The target is a subunit of an SCF E3 ubiquitin ligase complex from Nematocida, possibly a single domain of that protein. Its binding site is mostly helical, with hydrophobic patches, charged side chains and a polar loop.

Target sequence: MSHKFCTVLSSDNVKYTLPKKYYIQSILLTDLIEEVEIPEEGISVLVESDVLNKIVEYMAEYKHTPVNINNIVLTEYDEVFLNIERTLLFKITAAANYLNMPVLLEVCCKYISTILQEKSTQEIRQYLEVEENINNEVSVEKEYKWME

Starting 74-residue minibinder: QSAAAMSLEMLQVLMQLVKLQLLYLRRKREEAEEEEEEEEEEEEEEEAERIAELYRKLQEVLEELEEEEERLQQ

Modelled complex:
Amino acid sequence: MSHKFCTVLSSDNVKYTLPKKYYIQSILLTDLIEEVEIPEEGISVLVESDVLNKIVEYMAEYKHTPVNINNIVLTEYDEVFLNIERTLLFKITAAANYLNMPVLLEVCCKYISTILQEKSTQEIRQYLEVEENINNEVSVEKEYKWME
Amino acid sequence: QSAAAMSLEMLQVLMQLVKLQLLYLRRKREEAEEEEEEEEEEEEEEEAERIAELYRKLQEVLEELEEEEERLQQ
């Protein structure tokens, strides 16, 4: 049978049918489709659909030929693609590692490194949302009084 | 929970992110040190030092995340 397509199932059960030019960017998917009998429902991956949507978007717009990963320069497209909500960016980075997508992973790491480079440790904590309750007077006004 | 509380799932994503950044920075530091050895360039030395400083900052943050993970898993 042909390897023209790879069917993937997200962790929240959304189905994707990826042509070869997309899935070849993932060493994990490429290896699995060639080495394992794939169920009709597809390869289950530990990636939520909101993250996988962005990864597939990157796969679709990826026009780089083989590239020296040690000398990646962020393109204008890369910078626009990664200029997104931080939590989503972090999840895309983790998913690129999980799916073994070396170009996307390197691009993500470089982008994040650039953001972090001039930050103090405290600024890094804030950027990563590592929060400590330094001022514990977060007064949560319970609104049940108006109902009672 | 307020912004001071972090779910275990989100914490594990952040820990993985920091670990990936540490691996990336280690590789870039090694590349910069090889170039410095061959060419003696001040810019490469400055870049290696900036990479090393960020690496140390991220190690500190990772330790904090690991302590929080242990707390949440009790």

The binder's first helix runs from the target's Phe90 past Cys109 and Glu106 to the loop at Asn70. Its second helix follows the target from Leu116 to Val130. All structures and binding effects described here are computed, not measured. Each variant is built on the baseline, the best design so far, and compared with it.

With L20K and K57M, the binder is predicted to bind worse. Leu20 rests against the target's Thr93 and Asn97, whereas lysine pairs with Glu106 and touches Cys109 in a changed pose. Met57 meets the target's Thr121 but lacks Lys57's hydrogen bond to the Lys119 backbone and its contact with Ile124. The new salt bridge apparently cannot offset these changes.

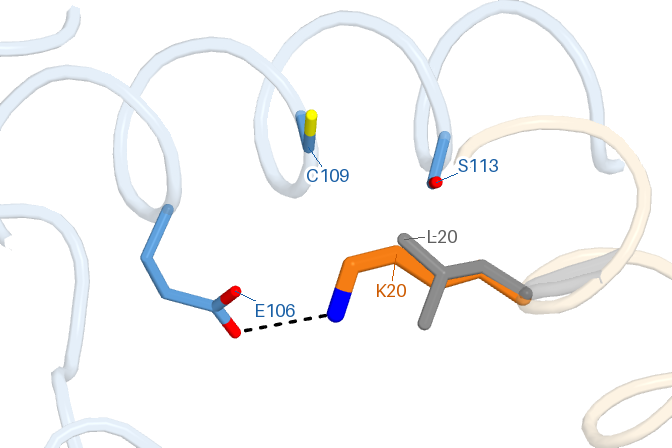
L20K near the target's Glu106, Cys109 and Ser113, with the old binder laid onto the new pose (old side chain gray, new orange, target residues blue). Dashes in these pictures mark polar contacts in a single prediction; the text counts only contacts that most of the models share.

The E60R and V61P variant underperforms badly in silico and cannot be placed reliably on the target. Arginine puts a like charge where Glu60 formed a salt bridge with the target's Arg125. Proline, replacing a valine that only grazes the target, probably disrupts the second helix. Either could be responsible.

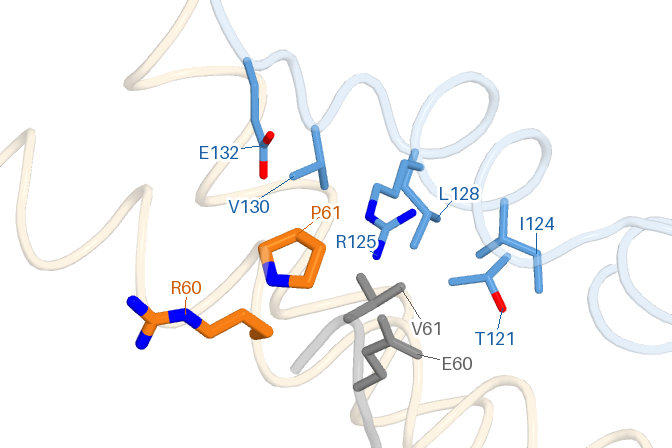
V61P and E60R laid onto the earlier pose, near the target's Ile124, Arg125 and Val130.

Combining E31Q, L54W and E60K weakens predicted binding. Gln31 stays against the target's Asn70. Trp54 hydrogen-bonds to the backbone of the target's Gln117 but gives up leucine's contact with Leu116, and Lys60 trades the Arg125 salt bridge for contact with Thr121. These losses may outweigh the new contacts that the binder's Leu58 and Val61 make with the target's Ile124.

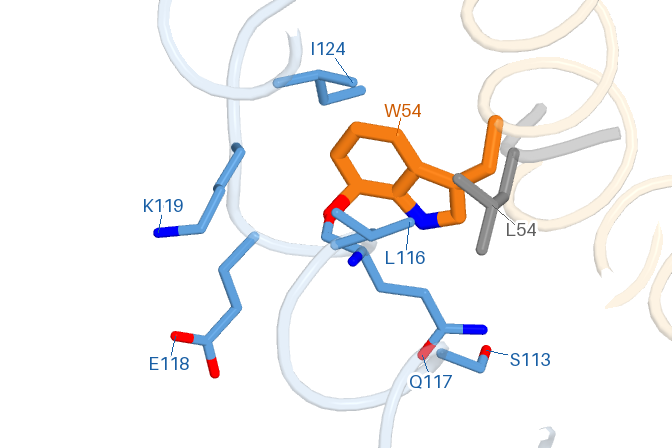
L54W beside the target's Ser113, Leu116 and Gln117.

The modelled interface deteriorates with A4L and R50Y. Position 4 has no lasting contact in either form, and Tyr50 meets the target's Gln117 much as arginine did, backbone hydrogen bond included. The pose changes, but these contacts do not explain the decline.

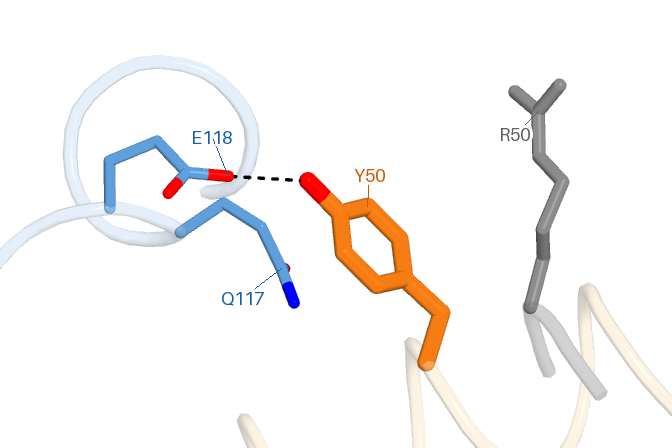
R50Y near the target's Gln117 and Glu118, with the old binder laid onto the new pose.

For M6Y, Y24L and R27K, predicted binding is far weaker, and no dependable pose emerges. Met6 is peripheral, but Tyr24 lies across the target's Glu106, Cys109 and Lys110, while Arg27 forms a salt bridge with Glu106. Lysine keeps that charge, so the lost aromatic ring is a plausible, though unproven, cause.

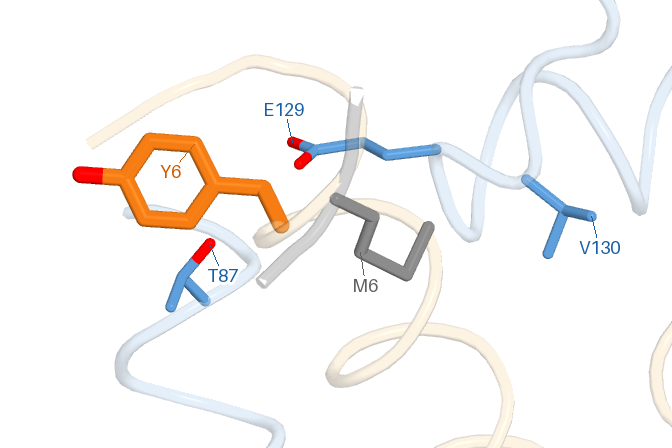
M6Y laid onto the earlier pose, near the target's Thr87, Glu129 and Val130.

A variant carrying L17I, L25M and R50Y underperforms in silico. In its altered pose, Ile17 meets the target's Leu105 and Cys109 instead of Phe90 and Thr93, and neither Met25 nor Tyr50 holds a contact. Isoleucine's branching near the backbone may fit poorly, although R50Y has now accompanied a changed pose twice.

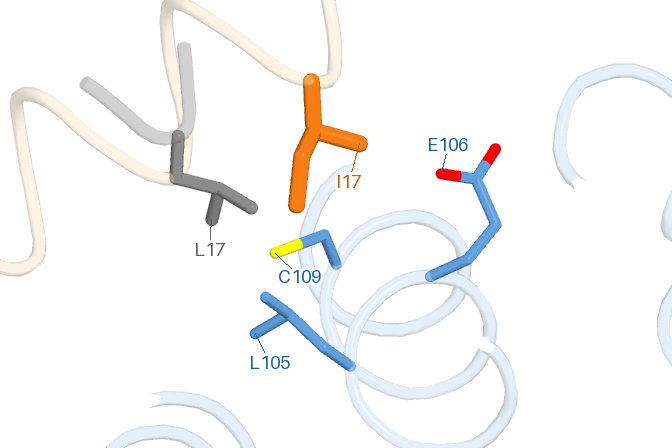
L17I near the target's Leu105, Glu106 and Cys109, with the old binder laid onto the new pose.

Y24M, E31M and L54M together sharply reduce predicted binding, leaving the pose uncertain. The original residues touch the target around Cys109, Asn70 and Leu116, respectively. Flexible methionine may be a poor substitute for a flat ring or a compact leucine.

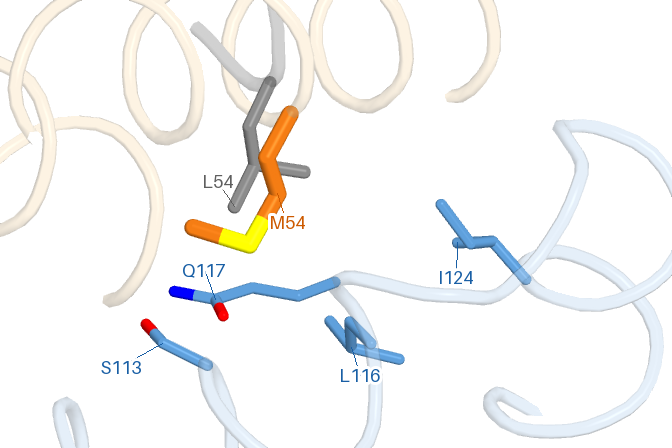
L54M with the target's Ser113, Leu116, Gln117 and Ile124.

With Y24N and L54N, the binder is predicted to bind much worse and has no trustworthy placement. Small, polar asparagine probably covers neither the target's Cys109 and Lys110, where Tyr24 sat, nor Leu116, where Leu54 sat. Both helices are affected at once.

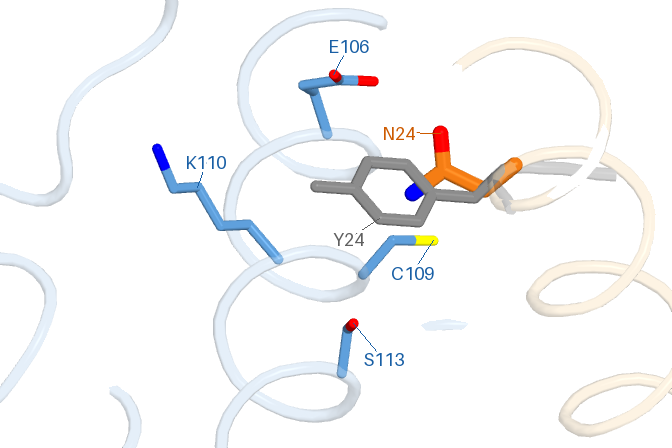
Y24N laid onto the earlier pose, near the target's Glu106, Cys109 and Lys110.

The modelled interface deteriorates severely with M10G, L14I and L58Q, and the pose is unresolved. In the baseline, Met10 touches the target's Thr87, Leu14 meets Phe90 and Leu128, and Leu58 meets Leu116. Glycine can loosen a helix, isoleucine reshapes a hydrophobic contact and glutamine makes one polar, so any could contribute.

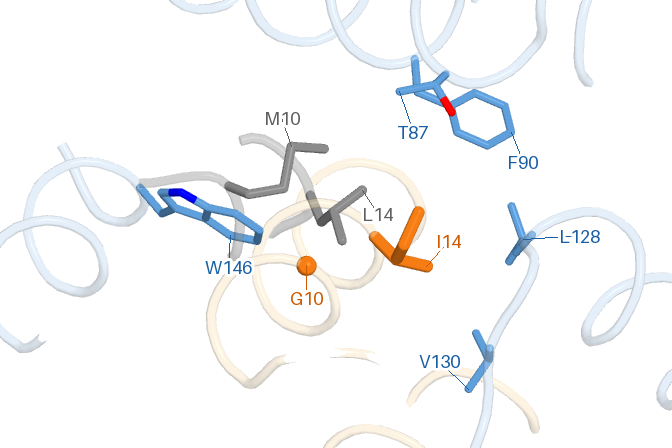
L14I and M10G with the target's Thr87, Phe90 and Leu128.

Q21L with V61I leaves predicted binding essentially unchanged. Leu21 lies against the target's Cys109 and Ile112 without glutamine's hydrogen bond to the Cys109 backbone. The larger Ile61 reaches the target's Thr121, Ile124 and Arg125, while the binder's Arg50 and Leu58 ease away from Gln117 and Leu116. Gains and losses seem to cancel, and the baseline stays.

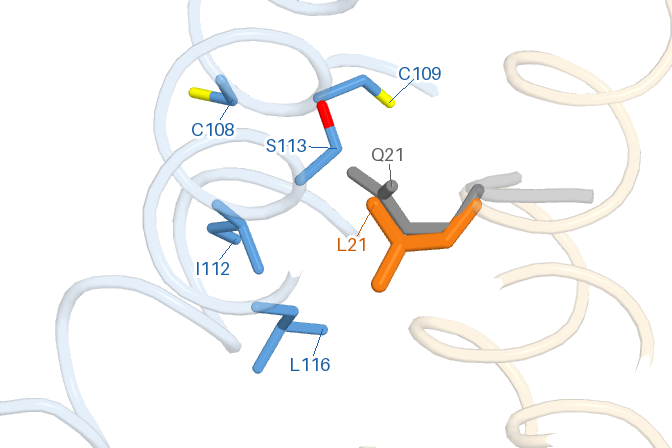
Q21L beside the target's Cys109, Ile112 and Leu116.

The S7R, E64T and E70A variant outperforms the baseline in silico and takes its place. Arg7 reaches the backbone of the target's Glu129, where serine had no partner. Thr64 exchanges a salt bridge with the target's Arg125 for a hydrogen bond and touches Val130, while the binder's Ala70 stays clear. The binder's Val61 gains contact with the target's Ile124, though Arg50 loosens from Gln117 and Glu60 loses its salt bridge. Charge pairing with Arg125 therefore seems dispensable, but no single replacement can be credited.

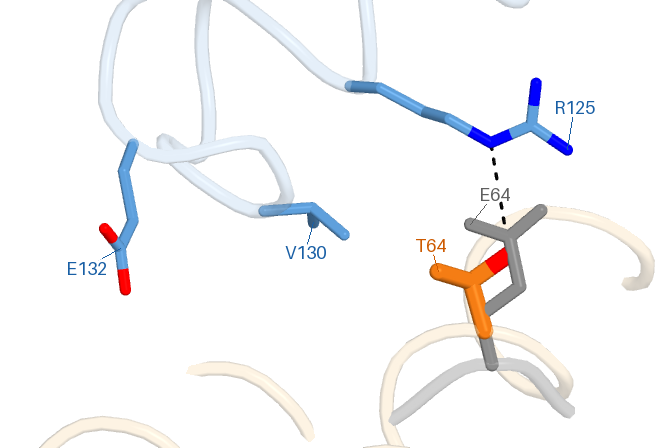
E64T with the target's Arg125, Val130 and Glu132.

Predicted binding is greatly reduced by Y24L and K57Y, with no credible pose. Tyr57 lacks the amine with which lysine can bond to the backbone of the target's Lys119, and Leu24 lacks the ring that covered Cys109. Every variant without Tyr24 has fared this poorly, although each carries other replacements.

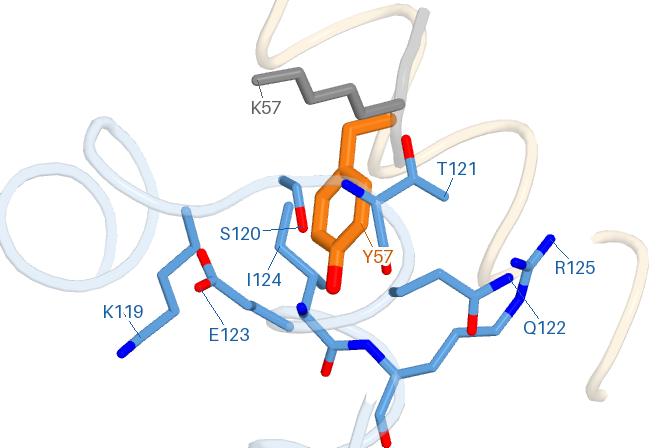
K57Y laid onto the earlier pose, near the target's Lys119, Thr121 and Ile124.

With M10K and E31Y, predicted binding is stronger, and both replacements are carried forward. Tyr31 stays against the target's Asn70 without the hydrogen bond glutamate made in the baseline, perhaps offering the loop a broader surface. Lys10 gives up the target's Thr87, so that contact appears unnecessary. The binder's Arg7 and Thr64 also lose hold of the target's Glu129 and Val130, leaving the gain poorly explained by contacts.

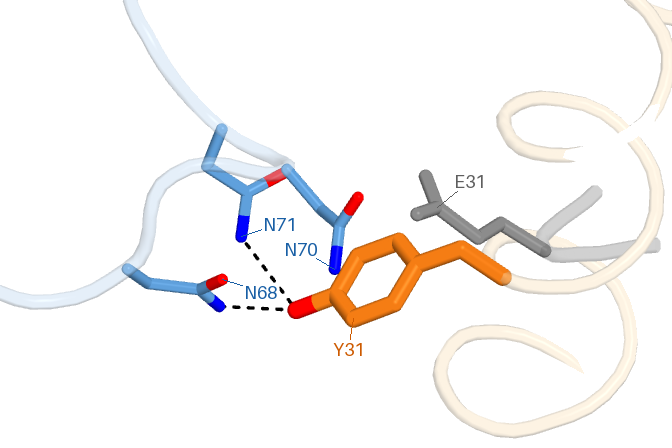
E31Y beside the target's Asn68, Asn70 and Asn71.

The modelled interface improves with V13A and E40P, which join the baseline. Val13 by now only brushes the target's Phe90, and neither new residue makes a lasting contact. Alanine favors helices, and proline may stiffen the binder's connecting loop, so the benefit could lie in the binder's own fold.

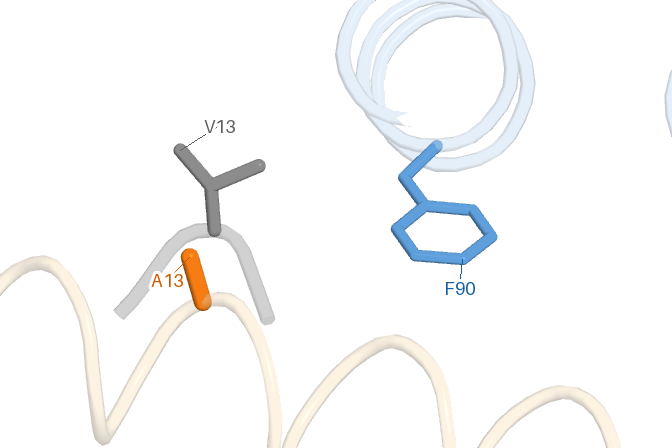
V13A near the target's Phe90.

Q21L, Q59E and E68I produce about the same predicted binding and are not retained. Leu21 again meets the target's Cys109 and Ile112 without the backbone hydrogen bond, and the binder's Leu58 again loses Leu116. Position 59 stays clear of the target, while Ile68 touches its Ile134 as glutamate did.

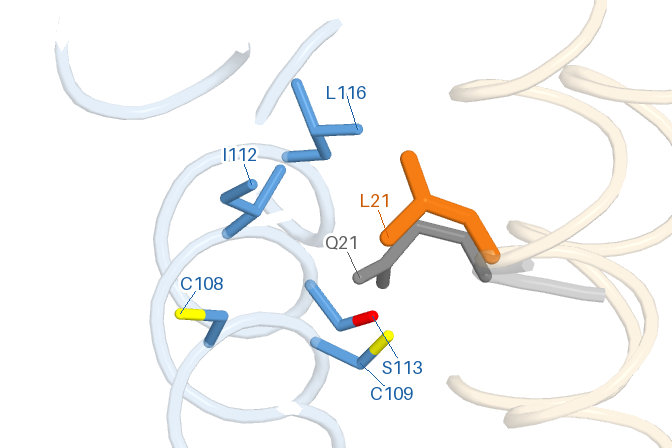
Q21L with the target's Cys109, Ile112 and Ser113.

With A3P, E34A and E68I, predicted binding is little changed, so the baseline stands. Positions 3 and 34 have no steady partners, and a hydrophobic residue at 68 again brings no evident advantage against the target's Ile134. The binder's Leu58 gains the target's Ile124 as Arg50 loosens from Gln117.

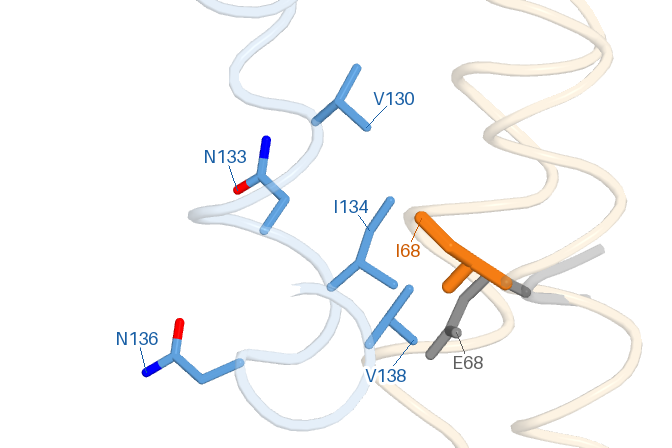
E68I near the target's Val130, Asn133 and Ile134.

The best design carries S7R, M10K, V13A, E31Y, E40P, E64T and E70A. It is predicted to bind far better than the starting design, with a confidently modelled interface.

Final sequence: QSAAAMRLEKLQALMQLVKLQLLYLRRKREYAEEEEEEEPEEEEEEEAERIAELYRKLQEVLETLEEEEARLQQ

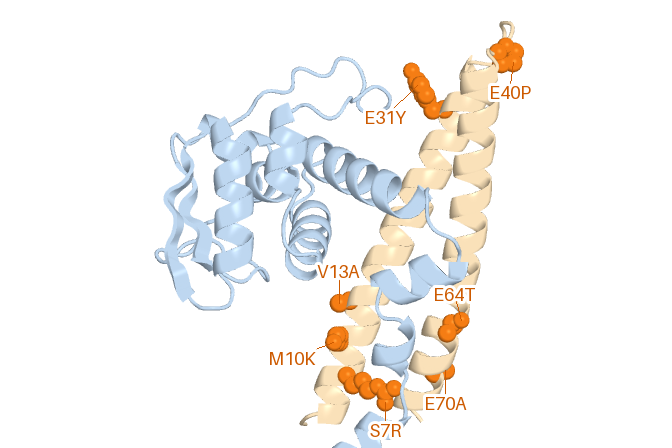
The final complex, with the target pale blue, the binder pale orange and side chains that differ from the start as orange spheres.

The predictions favor a binder that preserves a hydrophobic center, though no replacement was tested alone. On the first helix, this means leucines at 14, 17 and 20 against the target's Leu128, Phe90, Thr93 and Asn97, and above all tyrosine at 24 across Glu106, Cys109 and Lys110. The binder's Arg27 and Lys28 supply positive charge for the target's Glu106 and hydrogen bonds to Asn70, while Tyr31 lies against that loop and bonds to Asn71.

On the second helix, the favored residues are Arg50 at the target's Gln117, Leu54 and Leu58 at Leu116, Lys57 at the Lys119 backbone, a small polar Thr64 at Arg125, and Leu65 at Val130. Binder position 21 tolerates glutamine or leucine, and 68 glutamate or isoleucine. The predictions argue against shrinking Tyr24, reshaping the central leucines or making them polar, placing positive charge at 60 opposite the target's Arg125, and putting proline or glycine within the contacting stretches of either helix.